User: The target is a cyclase from Ignavibacteria, possibly one domain of it.

Target sequence: MAHILIHHKLEDYKKWKPAFDAHQSERAANGSMGGKIFRNADDPNDLFVLLEINSIENAKKFVSSDSTREAMKNAGVIGMPEIYFVDEIAETAK

Starting nanobody, numbered sequentially: QVQLQESGGGLVQAGDSLRLSCTTSGSGISILIMGWFRQAPGEEREFGASIWSDGLTNYADSVKGRFTISRDNAKNTVYLQMNSLKAEDTAVYYCAARIQDFALGGEIRNYWGQGTQVTVSS

Folding the sequences together gives this model.
Amino acid sequence: MAHILIHHKLEDYKKWKPAFDAHQSERAANGSMGGKIFRNADDPNDLFVLLEINSIENAKKFVSSDSTREAMKNAGVIGMPEIYFVDEIAETAK
Amino acid sequence: QVQLQESGGGLVQAGDSLRLSCTTSGSGISILIMGWFRQAPGEEREFGASIWSDGLTNYADSVKGRFTISRDNAKNTVYLQMNSLKAEDTAVYYCAARIQDFALGGEIRNYWGQGTQVTVSS
């Protein structure tokens, strides 16, 4: 199982969320198992998206695909996305 | 090793144009995104422009219409054409890239250049 952490800024979250949701089938076709969306508490248009992908090869393919790039453009992603391949190594107790 | 080298900075007058270049060195790599950020004294680094490997571009509102980003994939070089420069464009300009390095198992890493100074006098 591979994890991608994407940090990017948006023109407008209200435009981004429907476009992200509409891209769901393409994410699933590329091995996405789902994820979580986090927002900078001080900037509602500054997001961190954590996706679980079924393999590292599929994760690398997904982030470099034309479909993903077009989806980011159409969703109003601005700036230069930061992309990290990360592993879950532990869960912490409360 | 992957390295980014900026050039083209300097001192110009308001209204002038300037072209920055950034060349990426290294083998066995795929450059996904290249771009430019800038930092004025006492301010946070801010996004200027970016370009994907297929030519898709993005610009900050503050430079849109005045700056043009382009790339020459054969030379692994990105350019920033800066027209109608203003005093508020004075900053250190940093080249950045998101690069997939196949010698590191296809890991994507974030790379930064050392920066080039652009000074616009009024």

Advisor: Every structure and outcome here is computed, and none comes from a binding experiment.

User: What does p.Arg98Lys/p.Gly105Asn do in the nanobody's CDR3?

Advisor: Neither original residue has known contacts, because the starting design cannot be placed reliably on the target. The variant underperforms in silico. Its position is uncertain too, so the starting design remains the current lead.

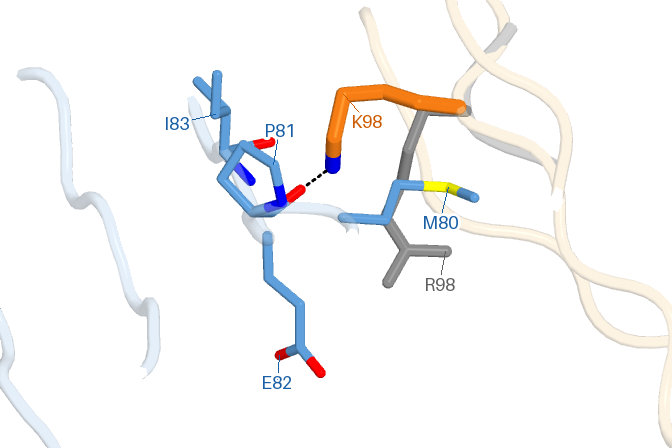
The p.Arg98Lys site near target Met80, Pro81, Glu82 and Ile83, with the old side chain gray, the new one orange and target residues blue. Here and below, any dashes link polar atoms that lie close in one sampled model; only those that persist from model to model count as bonds in the text.

User: And p.Ser50Asn/p.Asp54Tyr in CDR2?

Advisor: The predicted effect is negative. With no dependable pose before or after, contacts cannot explain it.

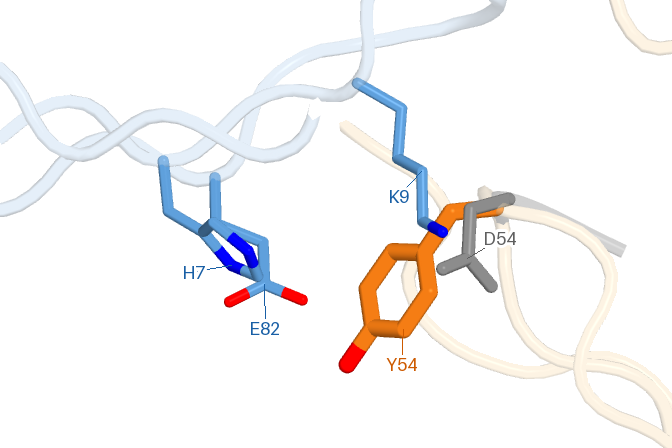
The p.Asp54Tyr site with target His7, Lys9 and Glu82, the old binder overlaid on the new pose.

User: What about p.Ala96Met, at the base of CDR3?

Advisor: The longer side chain brings a predicted loss, and the binding mode stays unresolved.

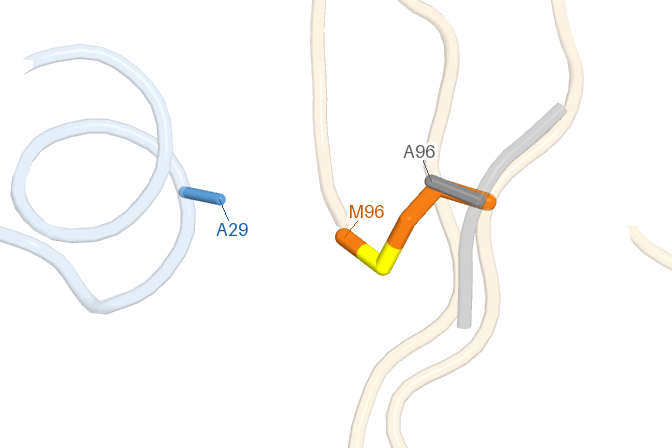
The p.Ala96Met site with target Ala29, the old binder overlaid on the new pose.

User: How does p.Asn58Thr in CDR2 fare?

Advisor: It is predicted to weaken binding. Neither the amide nor the branched threonine can be assigned a partner.

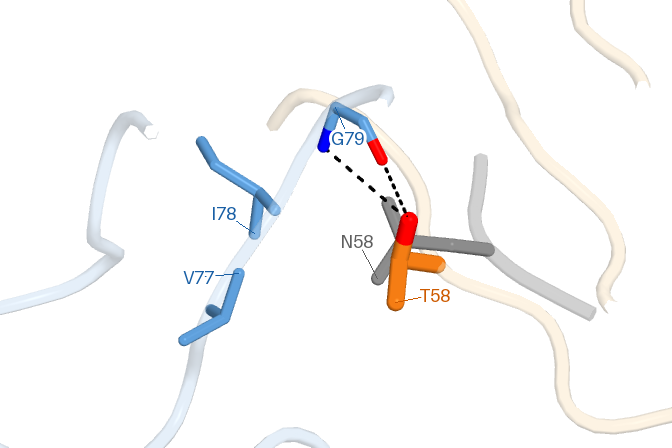
The p.Asn58Thr site beside target Val77, Ile78 and Gly79.

User: And p.Ile108Val, which trims a carbon from a CDR3 side chain?

Advisor: Predicted binding is weaker, again without a trustworthy complex to interpret.

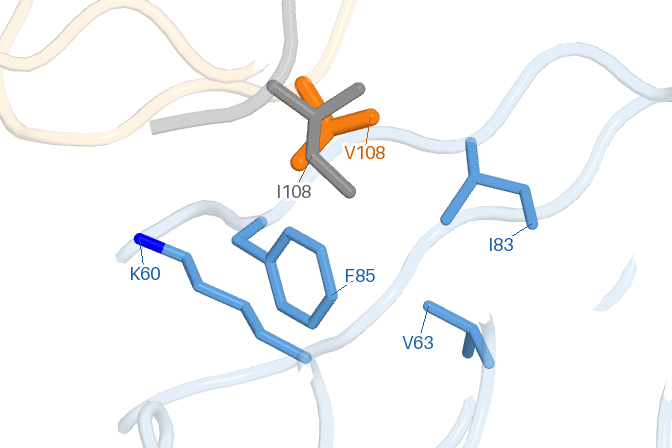
The p.Ile108Val site with target Lys60, Val63, Ile83 and Phe85.

User: What happens with p.Ile33Asn/p.Asp54Gly, in CDR1 and CDR2?

Advisor: The pair underperforms in silico. The nanobody still has no settled position, and the two effects cannot be separated.

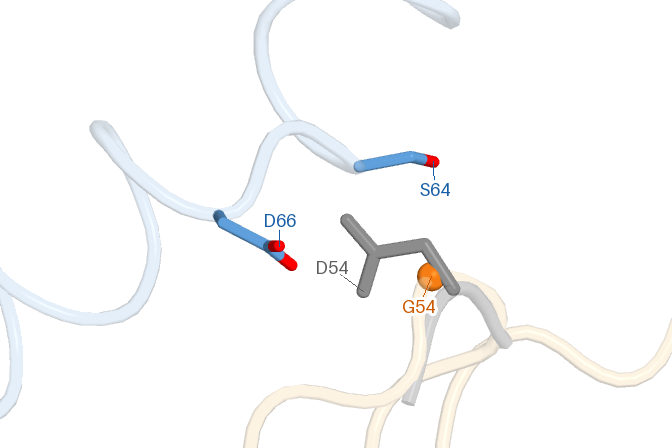
The p.Asp54Gly site with target Ser64 and Asp66, the old binder overlaid on the new pose.

User: What about p.Ile33Leu?

Advisor: This CDR1 isoleucine has no established partner. Replacing it gives a predicted gain, and the variant becomes the current lead. A credible pose now emerges, with Leu33 against the target's Met80. Leucine branches farther from the backbone than isoleucine, which may fit that flexible, nonpolar side chain better.

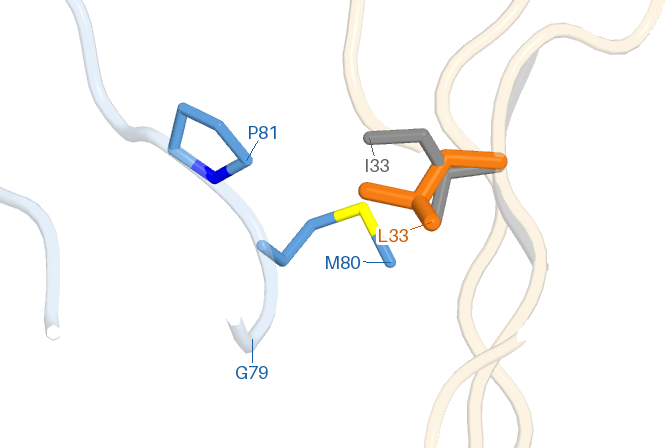
The p.Ile33Leu site with target Gly79, Met80 and Pro81, the old binder overlaid on the new pose.

User: How does p.Arg98Leu/p.Gly105Lys compare with that lead?

Advisor: In CDR3, Arg98 rests on the target's Pro81 and hydrogen-bonds to its backbone, while Gly105 has no lasting contact. The variant outperforms the lead in silico, and both mutations carry forward.

Leu98 keeps the Pro81 packing, and Lys105 makes a backbone hydrogen bond to the target's Lys60. Binder Leu32 and Ile108 gain packing on target Ser64 and Val63. Binder Asp54 switches its salt bridge from target Lys73 to Arg69, and Trp52 also leaves Lys73. Better seating against the target's helical residues may be responsible, but neither mutation can be credited alone.

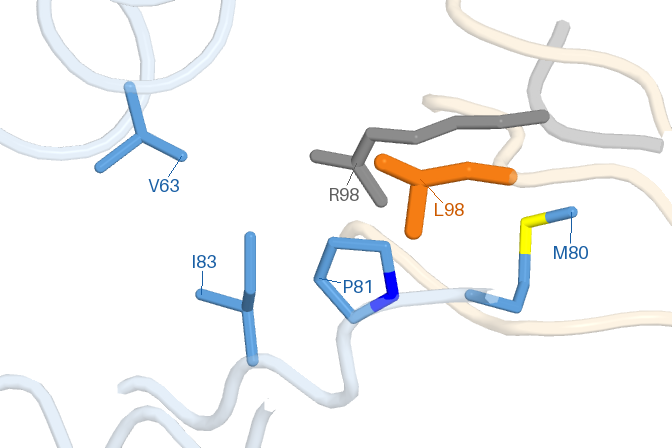
The p.Arg98Leu site with target Val63, Met80, Pro81 and Ile83.

User: Leu32 in CDR1 now touches the target's Ser64. What does p.Leu32Pro do?

Advisor: It is predicted to weaken binding, so leucine stays. Pro32 meets target Arg69 instead. Despite new contacts elsewhere, the binder loses Lys105's hydrogen bond, along with Phe47's packing on target Ile78 and Ile108's on Phe85. Proline's constrained backbone may shift the whole fit.

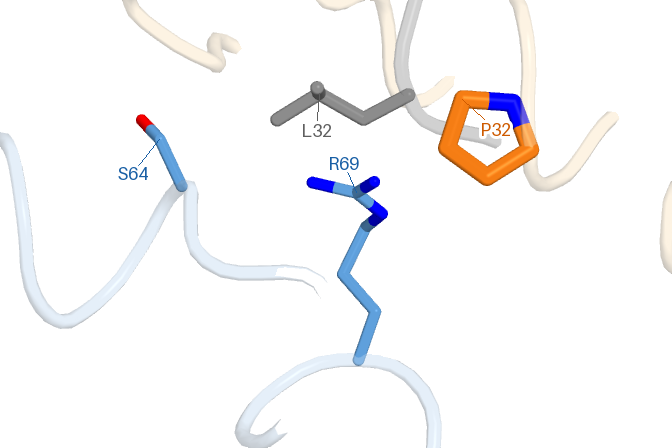
The p.Leu32Pro site with target Ser64 and Arg69.

User: And p.Lys105Gln/p.Ile108Leu in CDR3?

Advisor: Lys105 has its backbone hydrogen bond to target Lys60, and Ile108 lies against target Val63 and Phe85. The result is a predicted loss. Gln105 only grazes Lys60, Leu108 trades Phe85 for target Ile83, and binder Leu32 leaves Ser64. Either mutation could be loosening the loop's hold.

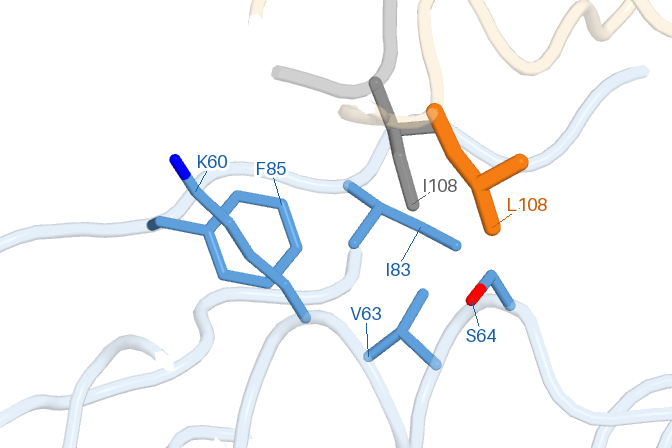
The p.Ile108Leu site with target Lys60, Val63, Ser64, Ile83 and Phe85.

User: Glu107 in CDR3 forms a salt bridge with the target's Lys60. What follows from p.Glu107Asp?

Advisor: Predicted binding is stronger, making this the current lead. Asp107 packs against Lys60, though no salt bridge appears in this model. The shorter acid may hold its charge near the lysine with less flexibility, but the contacts alone do not explain the gain.

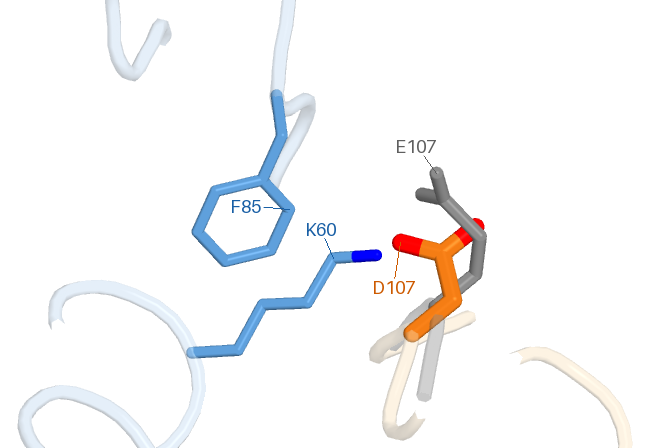
The p.Glu107Asp site with target Lys60 and Phe85.

User: What about its neighbor, with p.Gly106Phe?

Advisor: Gly106 just brushes the target's Lys60. The mutation causes a large predicted loss. Phe106 reaches target Lys61, while binder Ser53 loses a hydrogen bond to target Arg69. The loop may need glycine's small size or backbone freedom more than an added contact.

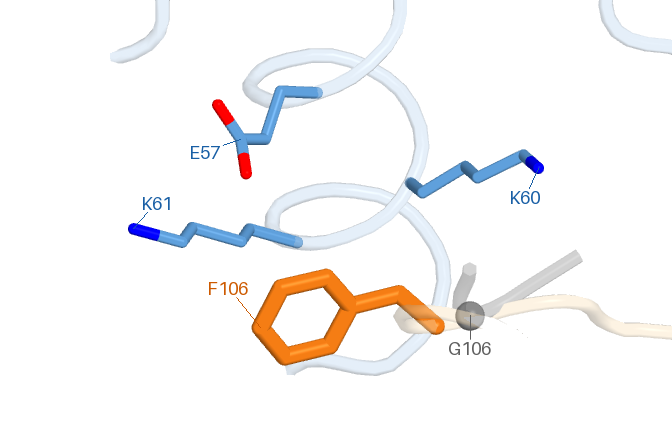
The p.Gly106Phe site with target Glu57, Lys60 and Lys61.

User: How does p.Gln100Leu/p.Asp107Glu fare?

Advisor: In CDR3, Gln100 hydrogen-bonds to the target's Ser64, and Asp107 sits against Lys60. The variant underperforms in silico by a wide margin. Both replacements hardly reach those partners. Leucine's side chain cannot hydrogen-bond, and glutamate has already fared worse than aspartate at 107, so both may contribute.

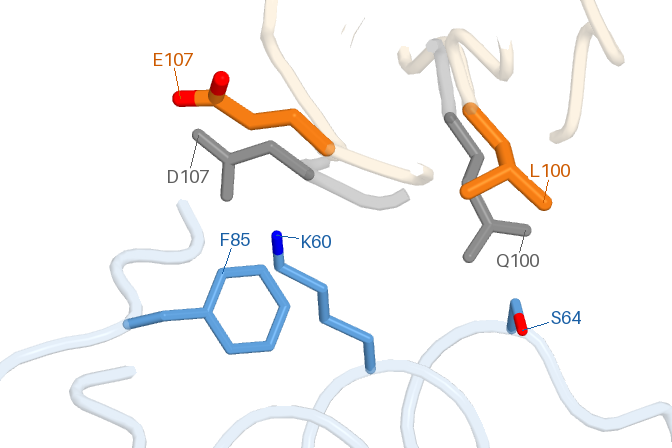
The p.Gln100Leu/p.Asp107Glu sites with target Lys60, Ser64 and Phe85.

User: Leu56 in CDR2 leans on the target's Lys73. What does p.Leu56Trp do?

Advisor: It is predicted to strengthen binding and joins the current lead. Trp56 covers target Met72 as well as Lys73, although framework Phe37 loses contact with target Gly79. The broad ring probably suits the surface formed by methionine and the lysine's hydrocarbon stem.

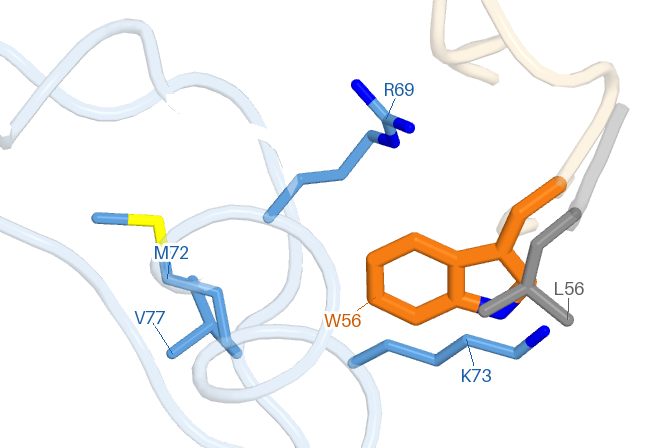
The p.Leu56Trp site with target Arg69, Met72, Lys73 and Val77.

User: And p.Ile108Gln?

Advisor: In this lead, Ile108 nestles against target Lys60, Val63 and Phe85. The predicted effect is strongly negative. Gln108 hydrogen-bonds to Val63's backbone and touches Val63 and Ser64, but gives up Lys60 and Phe85. Contacts in CDR1 and CDR2 rearrange as well. A polar amide seems a poor substitute for isoleucine on this largely hydrophobic patch.

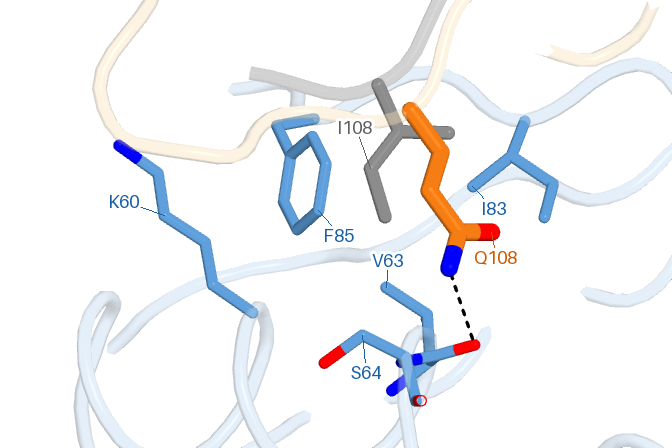
The p.Ile108Gln site with target Lys60, Val63, Ser64, Ile83 and Phe85.

User: What about p.Asp107Lys?

Advisor: In the current lead, Asp107 both packs against the target's Lys60 and forms a salt bridge with it. Predicted binding is much weaker after the charge reversal. Lys107 finds no stable partner, and binder Gln100 loses its hydrogen bond to Ser64. Repulsion between the lysines probably displaces CDR3.

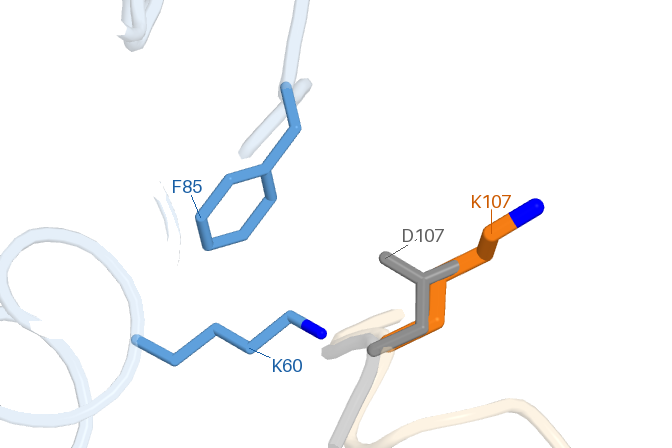
The p.Asp107Lys site with target Lys60 and Phe85.

User: Trp56 covers the target's Met72 and Lys73. How does p.Trp56Glu compare?

Advisor: Predicted binding is essentially unchanged, and the lead keeps tryptophan. Glu56 loses Met72 but packs on Lys73 and forms a salt bridge with it. Elsewhere, binder Phe37 and Trp52 regain contacts with target Gly79 and Lys73, while Asp107 loses its salt bridge. Charge pairing apparently can stand in for broader packing here.

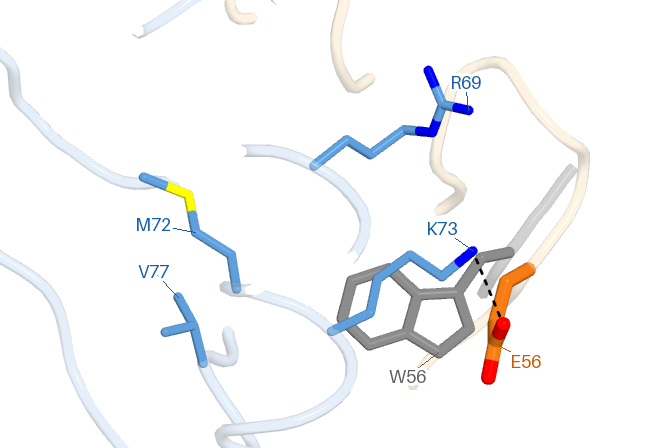
The p.Trp56Glu site with target Arg69, Met72, Lys73 and Val77.

User: What happens with p.Gly35Lys/p.Ile108Val?

Advisor: Gly35 in CDR1 lightly touches target Met80, and Ile108 contacts Lys60, Val63 and Phe85. The pair produces a large predicted loss, and the nanobody can no longer be placed reliably. Lysine might crowd the Met80 region, and valine might underfill its patch, but neither idea can be checked without a pose.

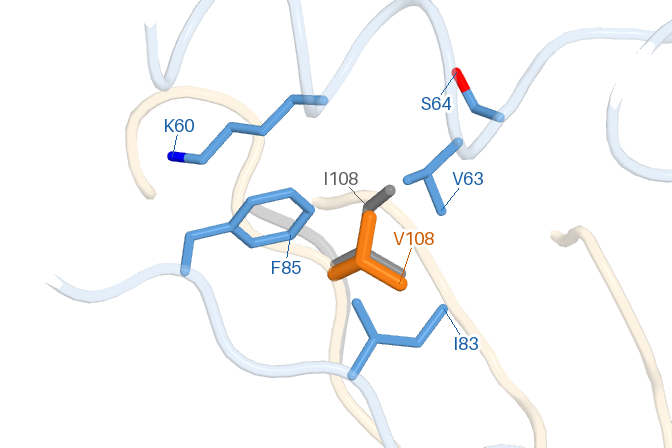
The p.Ile108Val site with target Lys60, Val63, Ser64, Ile83 and Phe85, the variant overlaid on the earlier design's pose.

User: And p.Trp52Val in CDR2?

Advisor: Trp52 spans the target's Arg69, Met72 and Pro81. This variant underperforms in silico and is set aside. Val52 retains only Arg69. The binder gains packing along target Ile78 to Met80, but loses Asp54's salt bridge and the packing of Asp107 on target Lys60 and Asn110 on Glu82. Valine is probably too small to bridge the helix and the neighboring loop.

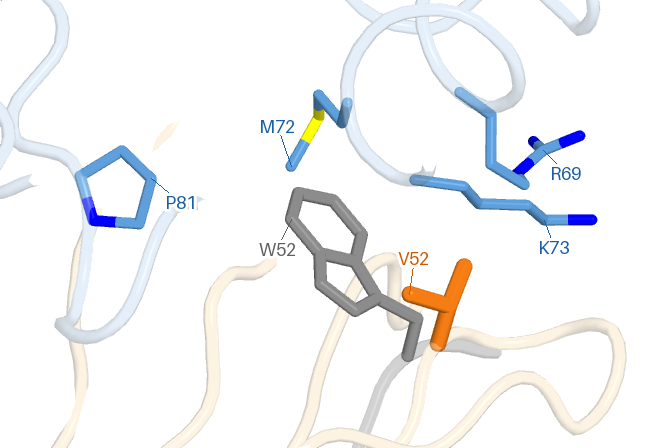
The p.Trp52Val site with target Arg69, Met72, Lys73 and Pro81.

User: Which design is best overall?

Advisor: It is the lead carrying p.Ile33Leu/p.Leu56Trp/p.Arg98Leu/p.Gly105Lys/p.Glu107Asp. It far outperforms the starting design in silico, and its interface is modelled with confidence.

Final sequence: QVQLQESGGGLVQAGDSLRLSCTTSGSGISILLMGWFRQAPGEEREFGASIWSDGWTNYADSVKGRFTISRDNAKNTVYLQMNSLKAEDTAVYYCAALIQDFALKGDIRNYWGQGTQVTVSS

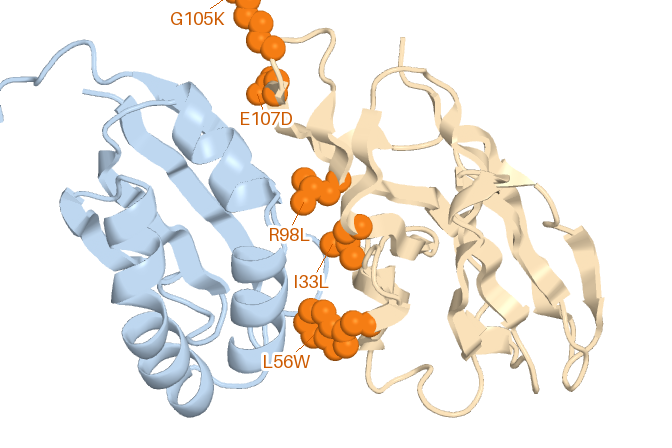
The final complex, with the target pale blue, the binder pale orange and side chains that differ from the start as orange spheres.

User: What does this target want from a binder?

Advisor: Around the target's Lys60, Val63 and Phe85, the predictions favor isoleucine at binder position 108, a short acid at 107 and glycine at 106. Lys105 adds a backbone hydrogen bond and Gln100 a hydrogen bond to target Ser64, although these two are only ever changed alongside other mutations. Leu32 also rests on Ser64.

At the target's Arg69, Met72 and Lys73, they favor a large aromatic at binder position 52 and either tryptophan or glutamate at 56. Binder Asp54 pairs with Arg69, though it also lies near the like-charged target Glu70.

Along the target's Ile78 to Glu82, they favor leucine at binder position 33, against Met80. Framework Phe37 and Phe47 and CDR2 Asn58 add packing, and binder Asn110 hydrogen-bonds to the backbone of Pro81. Leu98 makes no steady contact in the final model, so its own value is uncertain.

The predictions argue against a positive charge at binder position 107, a polar amide at 108, a bulky ring at 106, proline at 32 and a small side chain at 52.